A minibinder against a bacterial thioesterase domain-containing protein

Target sequence: MKRSPKTRFKKNDIDKQEYNDSIEAHHEYFVRIYYEDTDSAGIVYYANYLKFVERARTEMMRSLKLTHSELRKKYNIFFAVRNCSIDYLSPAKIDDGLLIRSWVKRILGASLLIDHKIFLEDKCLVNVSLRLAVMNINRKPVRLPDNLRKLFLDLNA

Starting binder: GLSPEKQKQYREAAKKIFDSDEYFPGEKPELALLEADENGNLKSLEIQNVSPEQLQKVLDALKALQ

Modelled complex:
């Protein structure tokens, strides 16, 4: 693991880098593959990678103090997947230890673009790119609250 | 990889399913990209206007076309 001590982002740099492609992941999440994740051929079924990235995304938000319940209670919003792009480059199999790296790639007015990359050691097995719509409890799109927008911009240095 | 004609056939078969009220009775997923590898396995997918439940159904349907 090439983790370094936490580095504080500068506000001016974040504003200039709203579209910046950060190399360093905003969050990493480990998943061990078990038989329950595989098909009869012993490789991971396509849809299970999306379950893994959903967990990874949830933990990234938790690390920012933005659990699903906090988003609902404090902000009256939730995030909903609206667009998904997936590249299945190589399969994972039983006992593989996967590292899921996640980025908040871009912040829009009422949505977020999130990237997930799934690695076995140094090999990327799956790329996932998502657009999450910001929704209220009436299931209507709403603008991302300004303090959350700033929080996510601070990640993109 | 899979020939351009077979890629087109794959995309057309998937689109018929995604446009189907049988599989997607309400708002339908929009297929933007679909590609198979040389063995006919799902390689790349881009899908829009999709809920997590619909995305599961999309992936199950694509597996059935293999």
């Amino acid at each position: 693991m090439k983790r370094s001590p936490k580095t504080r982002f500068k506000k001016n740099d974040i504003d200039k880098q709203e579209y910046n492609d950060s190399i360093e992941a905003h969050h990493e999440y480990f998943v061990r593959i078990y038989y329950e994740d595989t098909d009869s051929a012993g490789i991971v079924y396509y849809a299970n990678y999306l379950k893994f990235v959903e967990r990874a995304r949830t933990e990234m938000m938790r690390s920012l103090k933005l659990t699903h319940s906090e988003l609902r209670k404090k902000y009256n919003i939730f995030f909903a997947v609206r667009n998904c792009s997936i590249d299945y480059l190589s399969p994972a199999k039983i006992d593989d230890g996967l590292l899921i790296r996640s980025w908040v790639k871009r912040i829009l007015g009422a949505s977020l673009l999130i990237d997930h990359k799934i690695f076995l050691e140094d090999k990327c097995l799956v790329n996932v790119s998502l657009r999450l719509a910001v929704m209220n409890i009436n299931r209507k799109p709403v603008r991302l609250p300004d303090n959350l927008r700033k929080l996510f911009l601070d990640l993109n240095a | 990889g899979l020939s351009p004609e077979k890629q087109k056939q794959y995309r057309e078969a998937a689109k018929k399913i995604f446009d189907s009220d049988e599989y997607f009775p309400g708002e339908k997923p929009e297929l933007a990209l679909l590609e198979a590898d040389e063995n006919g396995n799902l390689k790349s997918l881009e899908i829009q206007n999709v809920s997590p439940e619909q995305l599961q159904k999309v992936l199950d349907a694509l597996k059935a076309l293999q």

All structures and outcomes below were computed, not measured, with each effect judged by comparing predicted interfaces.

1. The mutant S44A/N49F was predicted to be strongly deleterious, and the starting binder remained the reference. In the reference, binder S44, on the second strand, hydrogen-bonded to target D87, while the backbone of N49, in the following loop, bonded to target R82 and N83. The mutant could not be placed on the target with confidence. Alanine lacks the serine hydroxyl, and phenylalanine may suit this turn less well than asparagine, but neither mutation could be singled out.

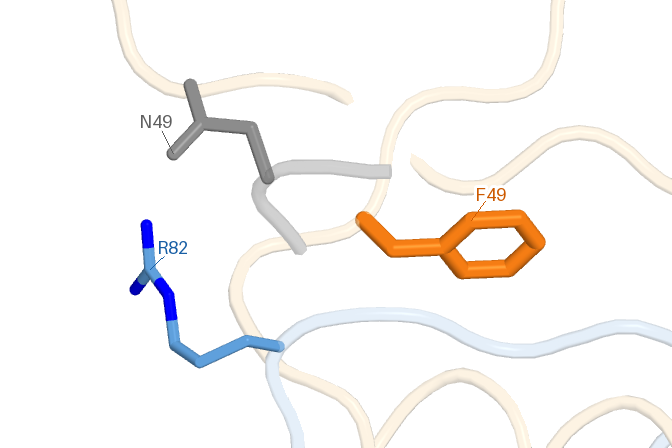
N49F near target R82, with the mutant laid onto the earlier pose, the old side chain in gray, the new one in orange and the target in blue. In every panel, a dashed line is a polar contact in that particular model; the discussion ignores those that don't recur across predictions.

2. E27K/E46R ranked far higher and became the reference. Binder position 27, in a loop, had no stable target contact as either residue, and strand position 46 lay against target S85 as both glutamate and arginine. The binder shifted, bringing its F24 against target R82, while its D60 and Q66 lost their hydrogen bonds to target Y45 and Y46, respectively. The gain may have come from this repositioning, since the contacts of the mutated residues did not explain it.

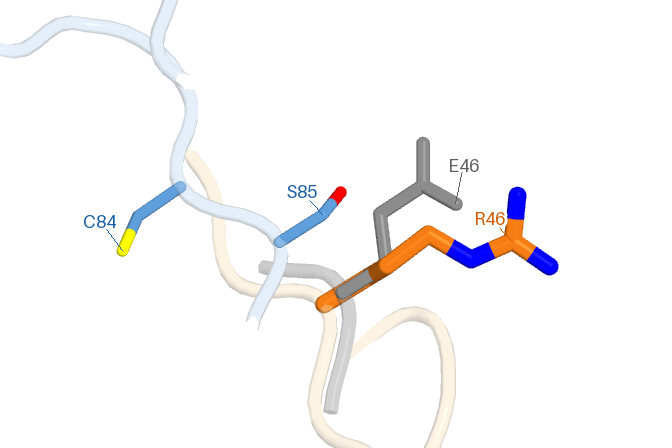
E46R beside target C84 and S85.

3. With N41K/L42I/L59I, the modelled interface deteriorated sharply. Binder loop residue N41 had only grazed target Y46, whereas the lysine rested on target I43. I42 kept the leucine's backbone hydrogen bond to target Y46 and its packing against Y46 and Y88. In the second helix, L59 had contacted target A47 and L50, and the isoleucine met L50 and K51 instead. Binder F24 also left target R82. Isoleucine branches closer to the backbone than leucine and may have fitted less well at either site.

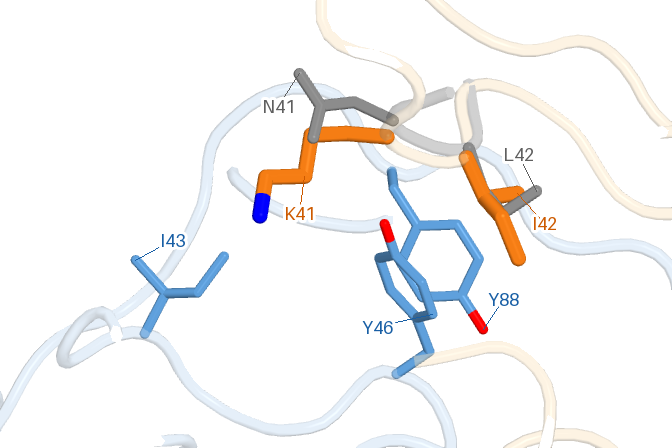
L42I and N41K with target I43, Y46 and Y88.

4. L42I/K43L/R46M ranked far below the reference. This time binder I42 kept its packing on target Y88 but lost both the packing and the backbone bond to target Y46. On the strand, L43 preserved the backbone pairing with target Y88, and M46 lay on target S85 as arginine had. The pose moved, and binder F24 again parted from target R82. Losing the hold on Y46 plausibly contributed, as may the replacement of charged strand residues by hydrophobic ones.

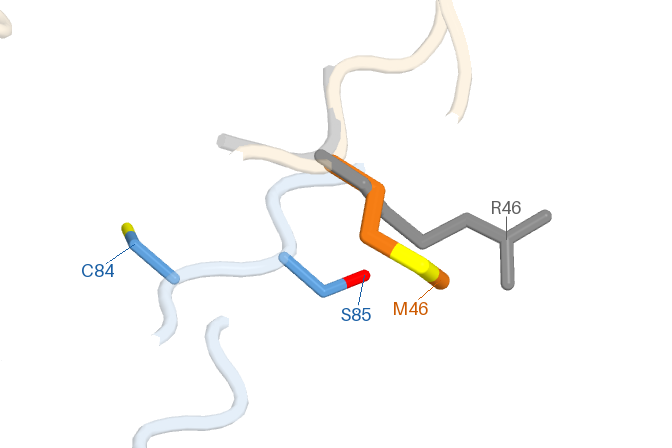
R46M beside target C84 and S85.

5. R46E/Q48R was predicted to be highly deleterious. The mutations moved a positive charge along the binder strand and restored the original glutamate, yet position 46 still rested on target S85 and position 48 on target N83. The visible loss lay elsewhere, between binder F24 and target R82. Local contacts offered no explanation for so large a drop.

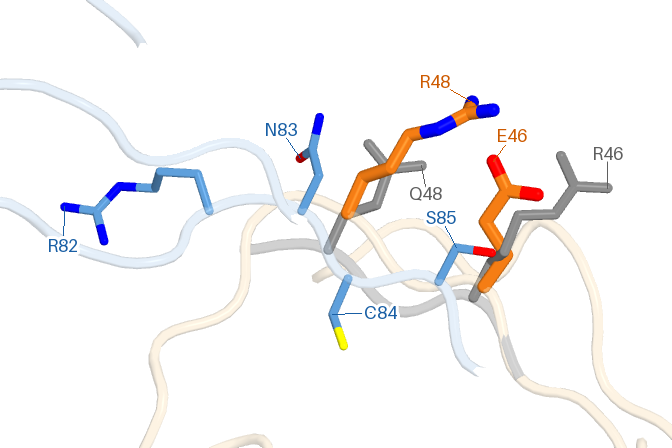
R46E and Q48R along target R82, N83, C84 and S85.

6. The modelled interface deteriorated severely with R46G/Q56M/D60Y. Where binder R46 had packed against target S85, glycine only brushed C84 and S85. The second helix gained contacts: M56 packed against target A47 and K51, where glutamine had scarcely reached K51, and Y60 met target Y45, where aspartate had no stable partner. In the shifted pose, the backbone of binder L59 also bonded to target Y45, but binder F24 lost target R82. Glycine's flexibility may have weakened the strand by more than the helix contacts could repay.

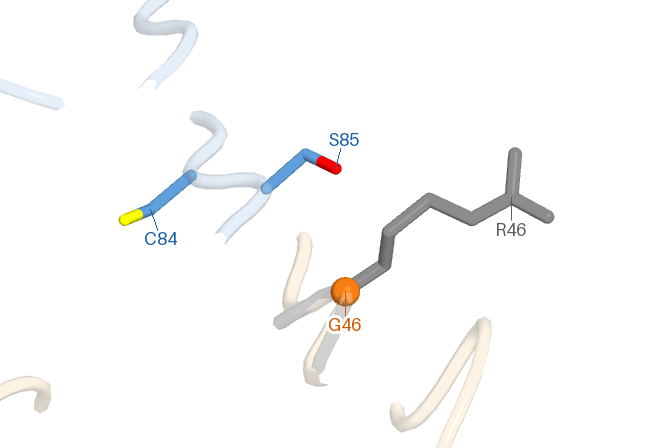
R46G beside target C84 and S85.

7. Y10F/R46E/Q48R was predicted to be beneficial and became the new reference, with K27 carried forward. Binder E46 and R48 packed on target S85 and N83, as their predecessors had, and position 10, in the first helix, made no stable target contact before or after. However, binder Y23 now packed against target M135, and binder F24 reached target A133 and P141. This mutant differed from mutant 5 only by Y10F, so removing that hydroxyl made the difference in this background. The effect was presumably indirect, perhaps through internal packing that positioned the aromatic loop.

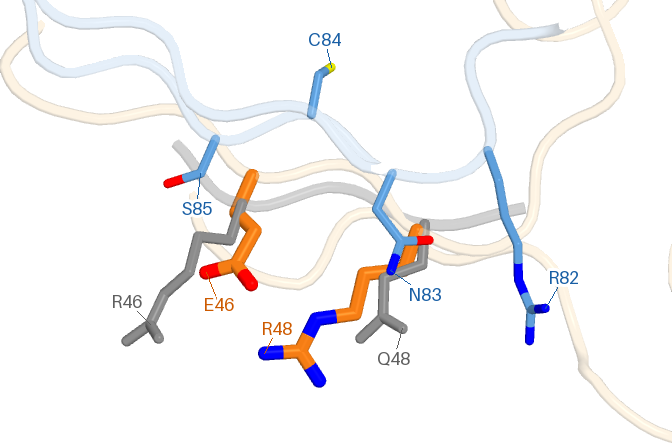
R46E and Q48R with target residues R82 to S85.

8. G1L/K43G/E53Q ranked much lower than the new reference. The binder's first residue only skimmed target Y46 in either form, and G43 retained the backbone pairing with target Y88. In the second helix, E53 had formed a salt bridge with target R139, whereas the uncharged glutamine found no lasting partner. The hydrogen bond from binder S44 to target D87 also disappeared. Both the missing charge pair and a more flexible strand were plausible causes.

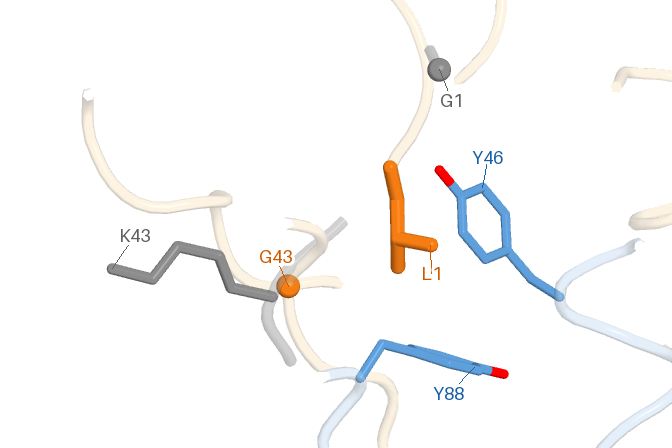
K43G and G1L near target Y46 and Y88.

9. L45M/K63A was predicted to be markedly deleterious. Binder M45 kept the backbone pairing with target I86 but lost the leucine's packing against it. In the second helix, K63 had lain on target Y45 and hydrogen-bonded to target N48, despite the like charge of target K51 nearby, and alanine kept none of these contacts. The binder moved, bringing its L55 onto target L50 and C84, while its Y23 left target M135 and R139 and its F24 left R82. The lysine's contacts may have been worth more than relief from its repulsion, although L45M could also account for the loss.

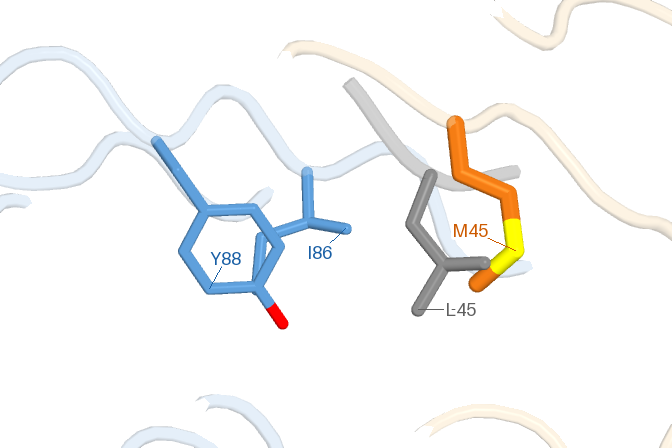
L45M with target I86 and Y88.

10. F24L/I47V ranked lower. Binder F24 had spanned target R82, A133, M135 and P141, but leucine reached only R82. On the strand, V47 kept the backbone pairing with target C84 without the isoleucine's side-chain packing. As the pose shifted, binder Y23 exchanged its packing on target M135 and R139 for contacts with V81 and a backbone bond to R139, and binder S44 lost target D87. Both mutations trimmed hydrophobic side chains, probably leaving the surface less well filled.

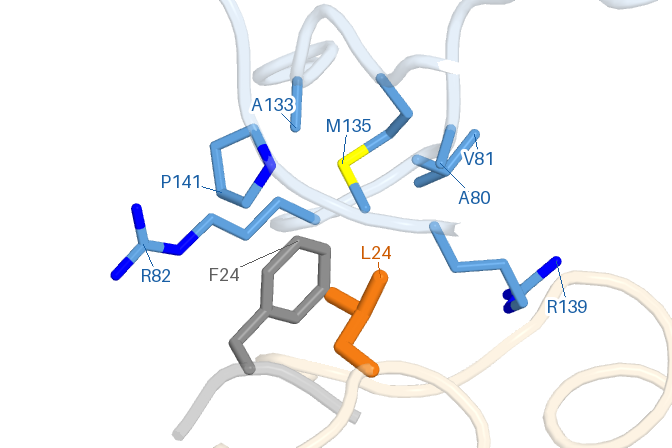
F24L among target A80, V81, R82, A133, M135, R139 and P141.

11. With Y23W/N41S/S44P, the modelled interface deteriorated greatly. Binder Y23 had packed on target M135 and R139 and hydrogen-bonded to R139, whereas tryptophan lay against F78 and R139 without that bond. S41 made firmer contact with target Y46 than asparagine had. P44 gave up the serine's bond to target D87 for packing on target L50 and a backbone bond to Y88. The new pose added a salt bridge from binder D21 to target R139, but took binder L42 off target Y46 and moved binder F24 from target P141 toward A80 and V81. Proline, which lacks a backbone NH, may have distorted the strand.

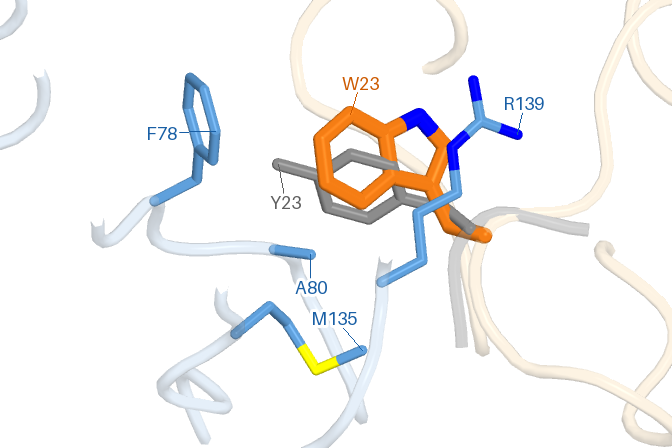
Y23W with target F78, A80, M135 and R139, the old binder laid onto the new pose.

12. Y23L/S44H/Q66V ranked far lower. Binder L23 kept none of the tyrosine's contacts, and in the altered pose its neighbour F24 lost target R82, A133 and M135. H44 still hydrogen-bonded to target D87 and also reached the backbone of I86. The binder's terminal Q66 had bonded to target D39 and the Y46 backbone while packing on D39, Y45 and Y46, but valine retained only the packing on Y46. Losses on both sides of the strand probably outweighed the histidine's extra bond.

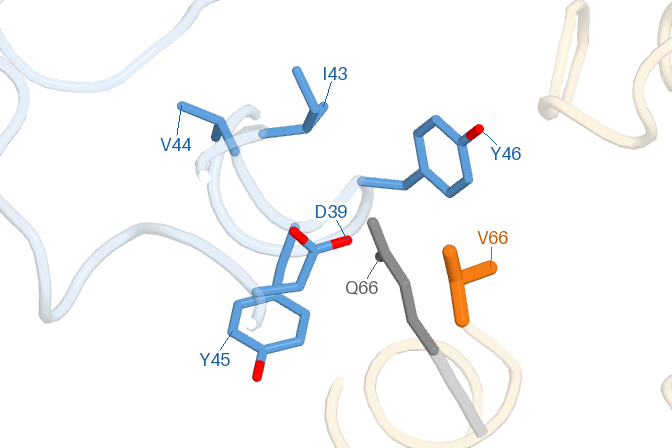
Q66V with target D39, I43, V44, Y45 and Y46.

13. K27Y/P52D was predicted to be neutral, and the reference stayed. Binder K27 had sat near the like charge of target R82, and tyrosine packed against that arginine instead. P52, early in the second helix, had rested on target A80, which aspartate did not. Binder Y23 and F24 took up A80, and binder D21 formed a salt bridge with target R139. Meanwhile, binder F24, S44 and I47 lost target P141, the D87 bond and the C84 packing, respectively. Gains and losses appeared to cancel.

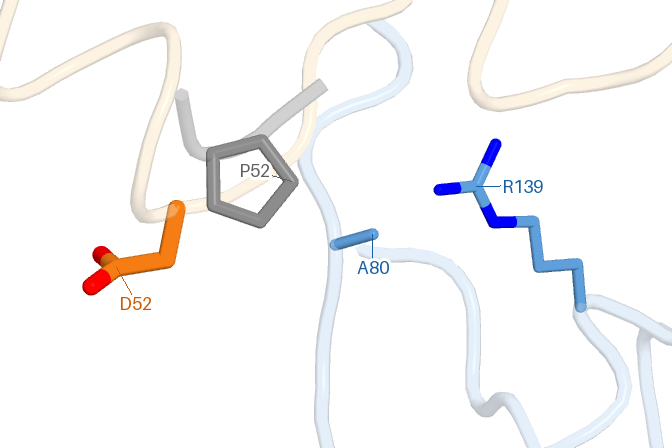
P52D near target A80 and R139.

14. L2V/K27L was predicted to be deleterious. Near the binder's N-terminus, V2 packed on target Y46, where leucine had no stable contact. L27 removed the positive charge near target R82 but hardly touched it. Binder V50 gained packing on R82, while binder S44 lost its bond to target D87 and binder P52 left target A80. Removing the apparent repulsion was not enough to improve this mutant, and the contacts did not clearly explain the decline.

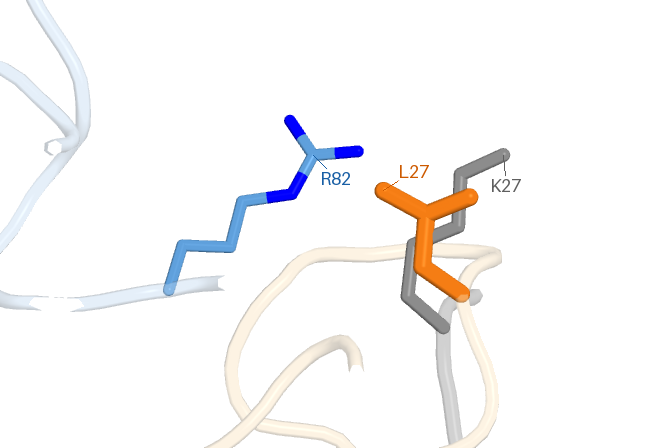
K27L near target R82.

15. Y23I/L42I/R48Q ranked far below the reference. Binder I42 preserved the leucine's contacts with target Y46 and Y88, and Q48 lay on target N83 as arginine had. I23, however, lost the tyrosine's hold on target M135 and R139. The binder shifted, its L55 meeting target L50 and C84 and its F24 leaving R82, A133 and M135. The resemblance to mutant 12 suggested that an aliphatic residue at 23 could not support the aromatic loop, although every mutant carrying L42I had also fared poorly.

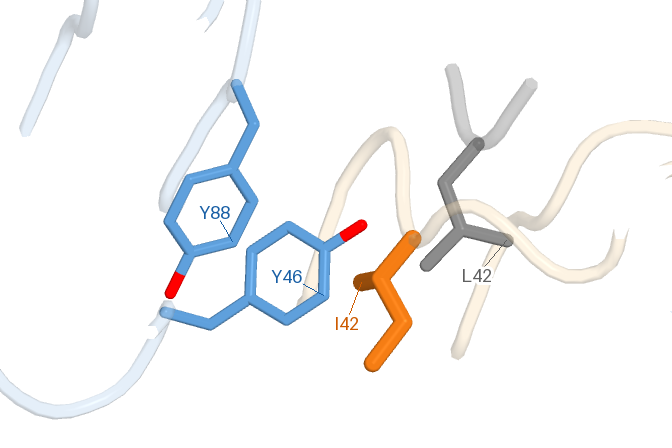
L42I with target Y46 and Y88, the old binder laid onto the new pose.

16. K27E/L33V/L55F left the modelled interface about level, and the reference was kept. Binder E27 carried the opposite charge to target R82 but made only marginal contact with it. Position 33, on the first strand, had no stable target contact either way. In the second helix, F55 extended the leucine's packing on target V81 to L50 and C84. Binder V50 gained packing on target R82, and binder Y23 traded packing on R139 for a bond to its backbone. Binder F24 lost target M135, and S44 lost D87. The larger ring seemed to be accommodated, without net benefit in this combination.

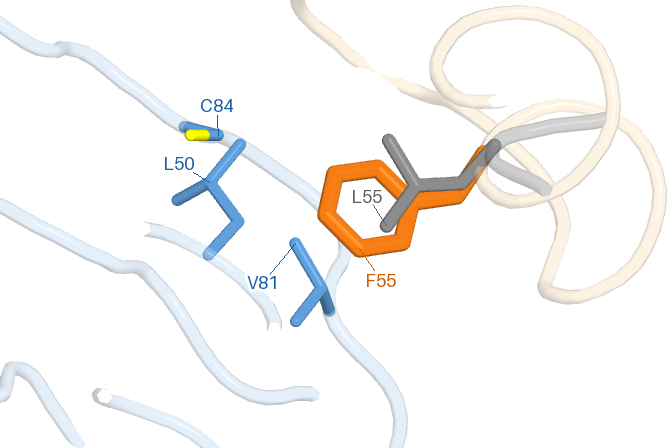
L55F with target L50, V81 and C84.

Mutant 7 was the best design overall, ranking far above the start with a confidently predicted interface. Its net mutations were Y10F/E27K/Q48R, position 46 having returned to glutamate.

Final binder: GLSPEKQKQFREAAKKIFDSDEYFPGKKPELALLEADENGNLKSLEIRNVSPEQLQKVLDALKALQ

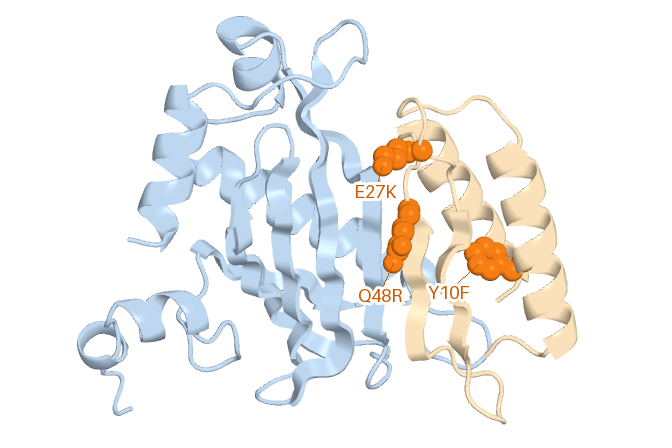
The final complex, with the target in pale blue, the binder in pale orange and the side chains that differ from the start as orange spheres.

The predictions favor a binder whose residues 43 to 50 pair through the backbone with the target strand from R82 to Y88. Along it, they favor full-sized hydrophobic side chains, L45 against target I86 and I47 against C84, with L42 lying just before it on target Y46 and Y88. Both glutamate and arginine served at binder position 46, depending on the background.

On one flank, they favor the binder's aromatic Y23 and F24 over target R82, A133, M135, R139 and P141, apparently helped by F10, with an acidic E53 paired to R139. On the other, they favor binder L59 against target A47 and L50, and the long polar K63 and Q66 reaching target N48 and D39 beside Y45 and Y46. The bond from binder S44 to target D87 seemed dispensable, since both neutral mutants lacked it, and removing the like charge at binder position 27 brought no net gain.

The predictions disfavor glycine or proline in the pairing strand, isoleucine at 42, replacement of Y23, and shorter side chains at 24, 47, 63 and 66. Each of these was tested only alongside other mutations, so their individual costs remain inferences.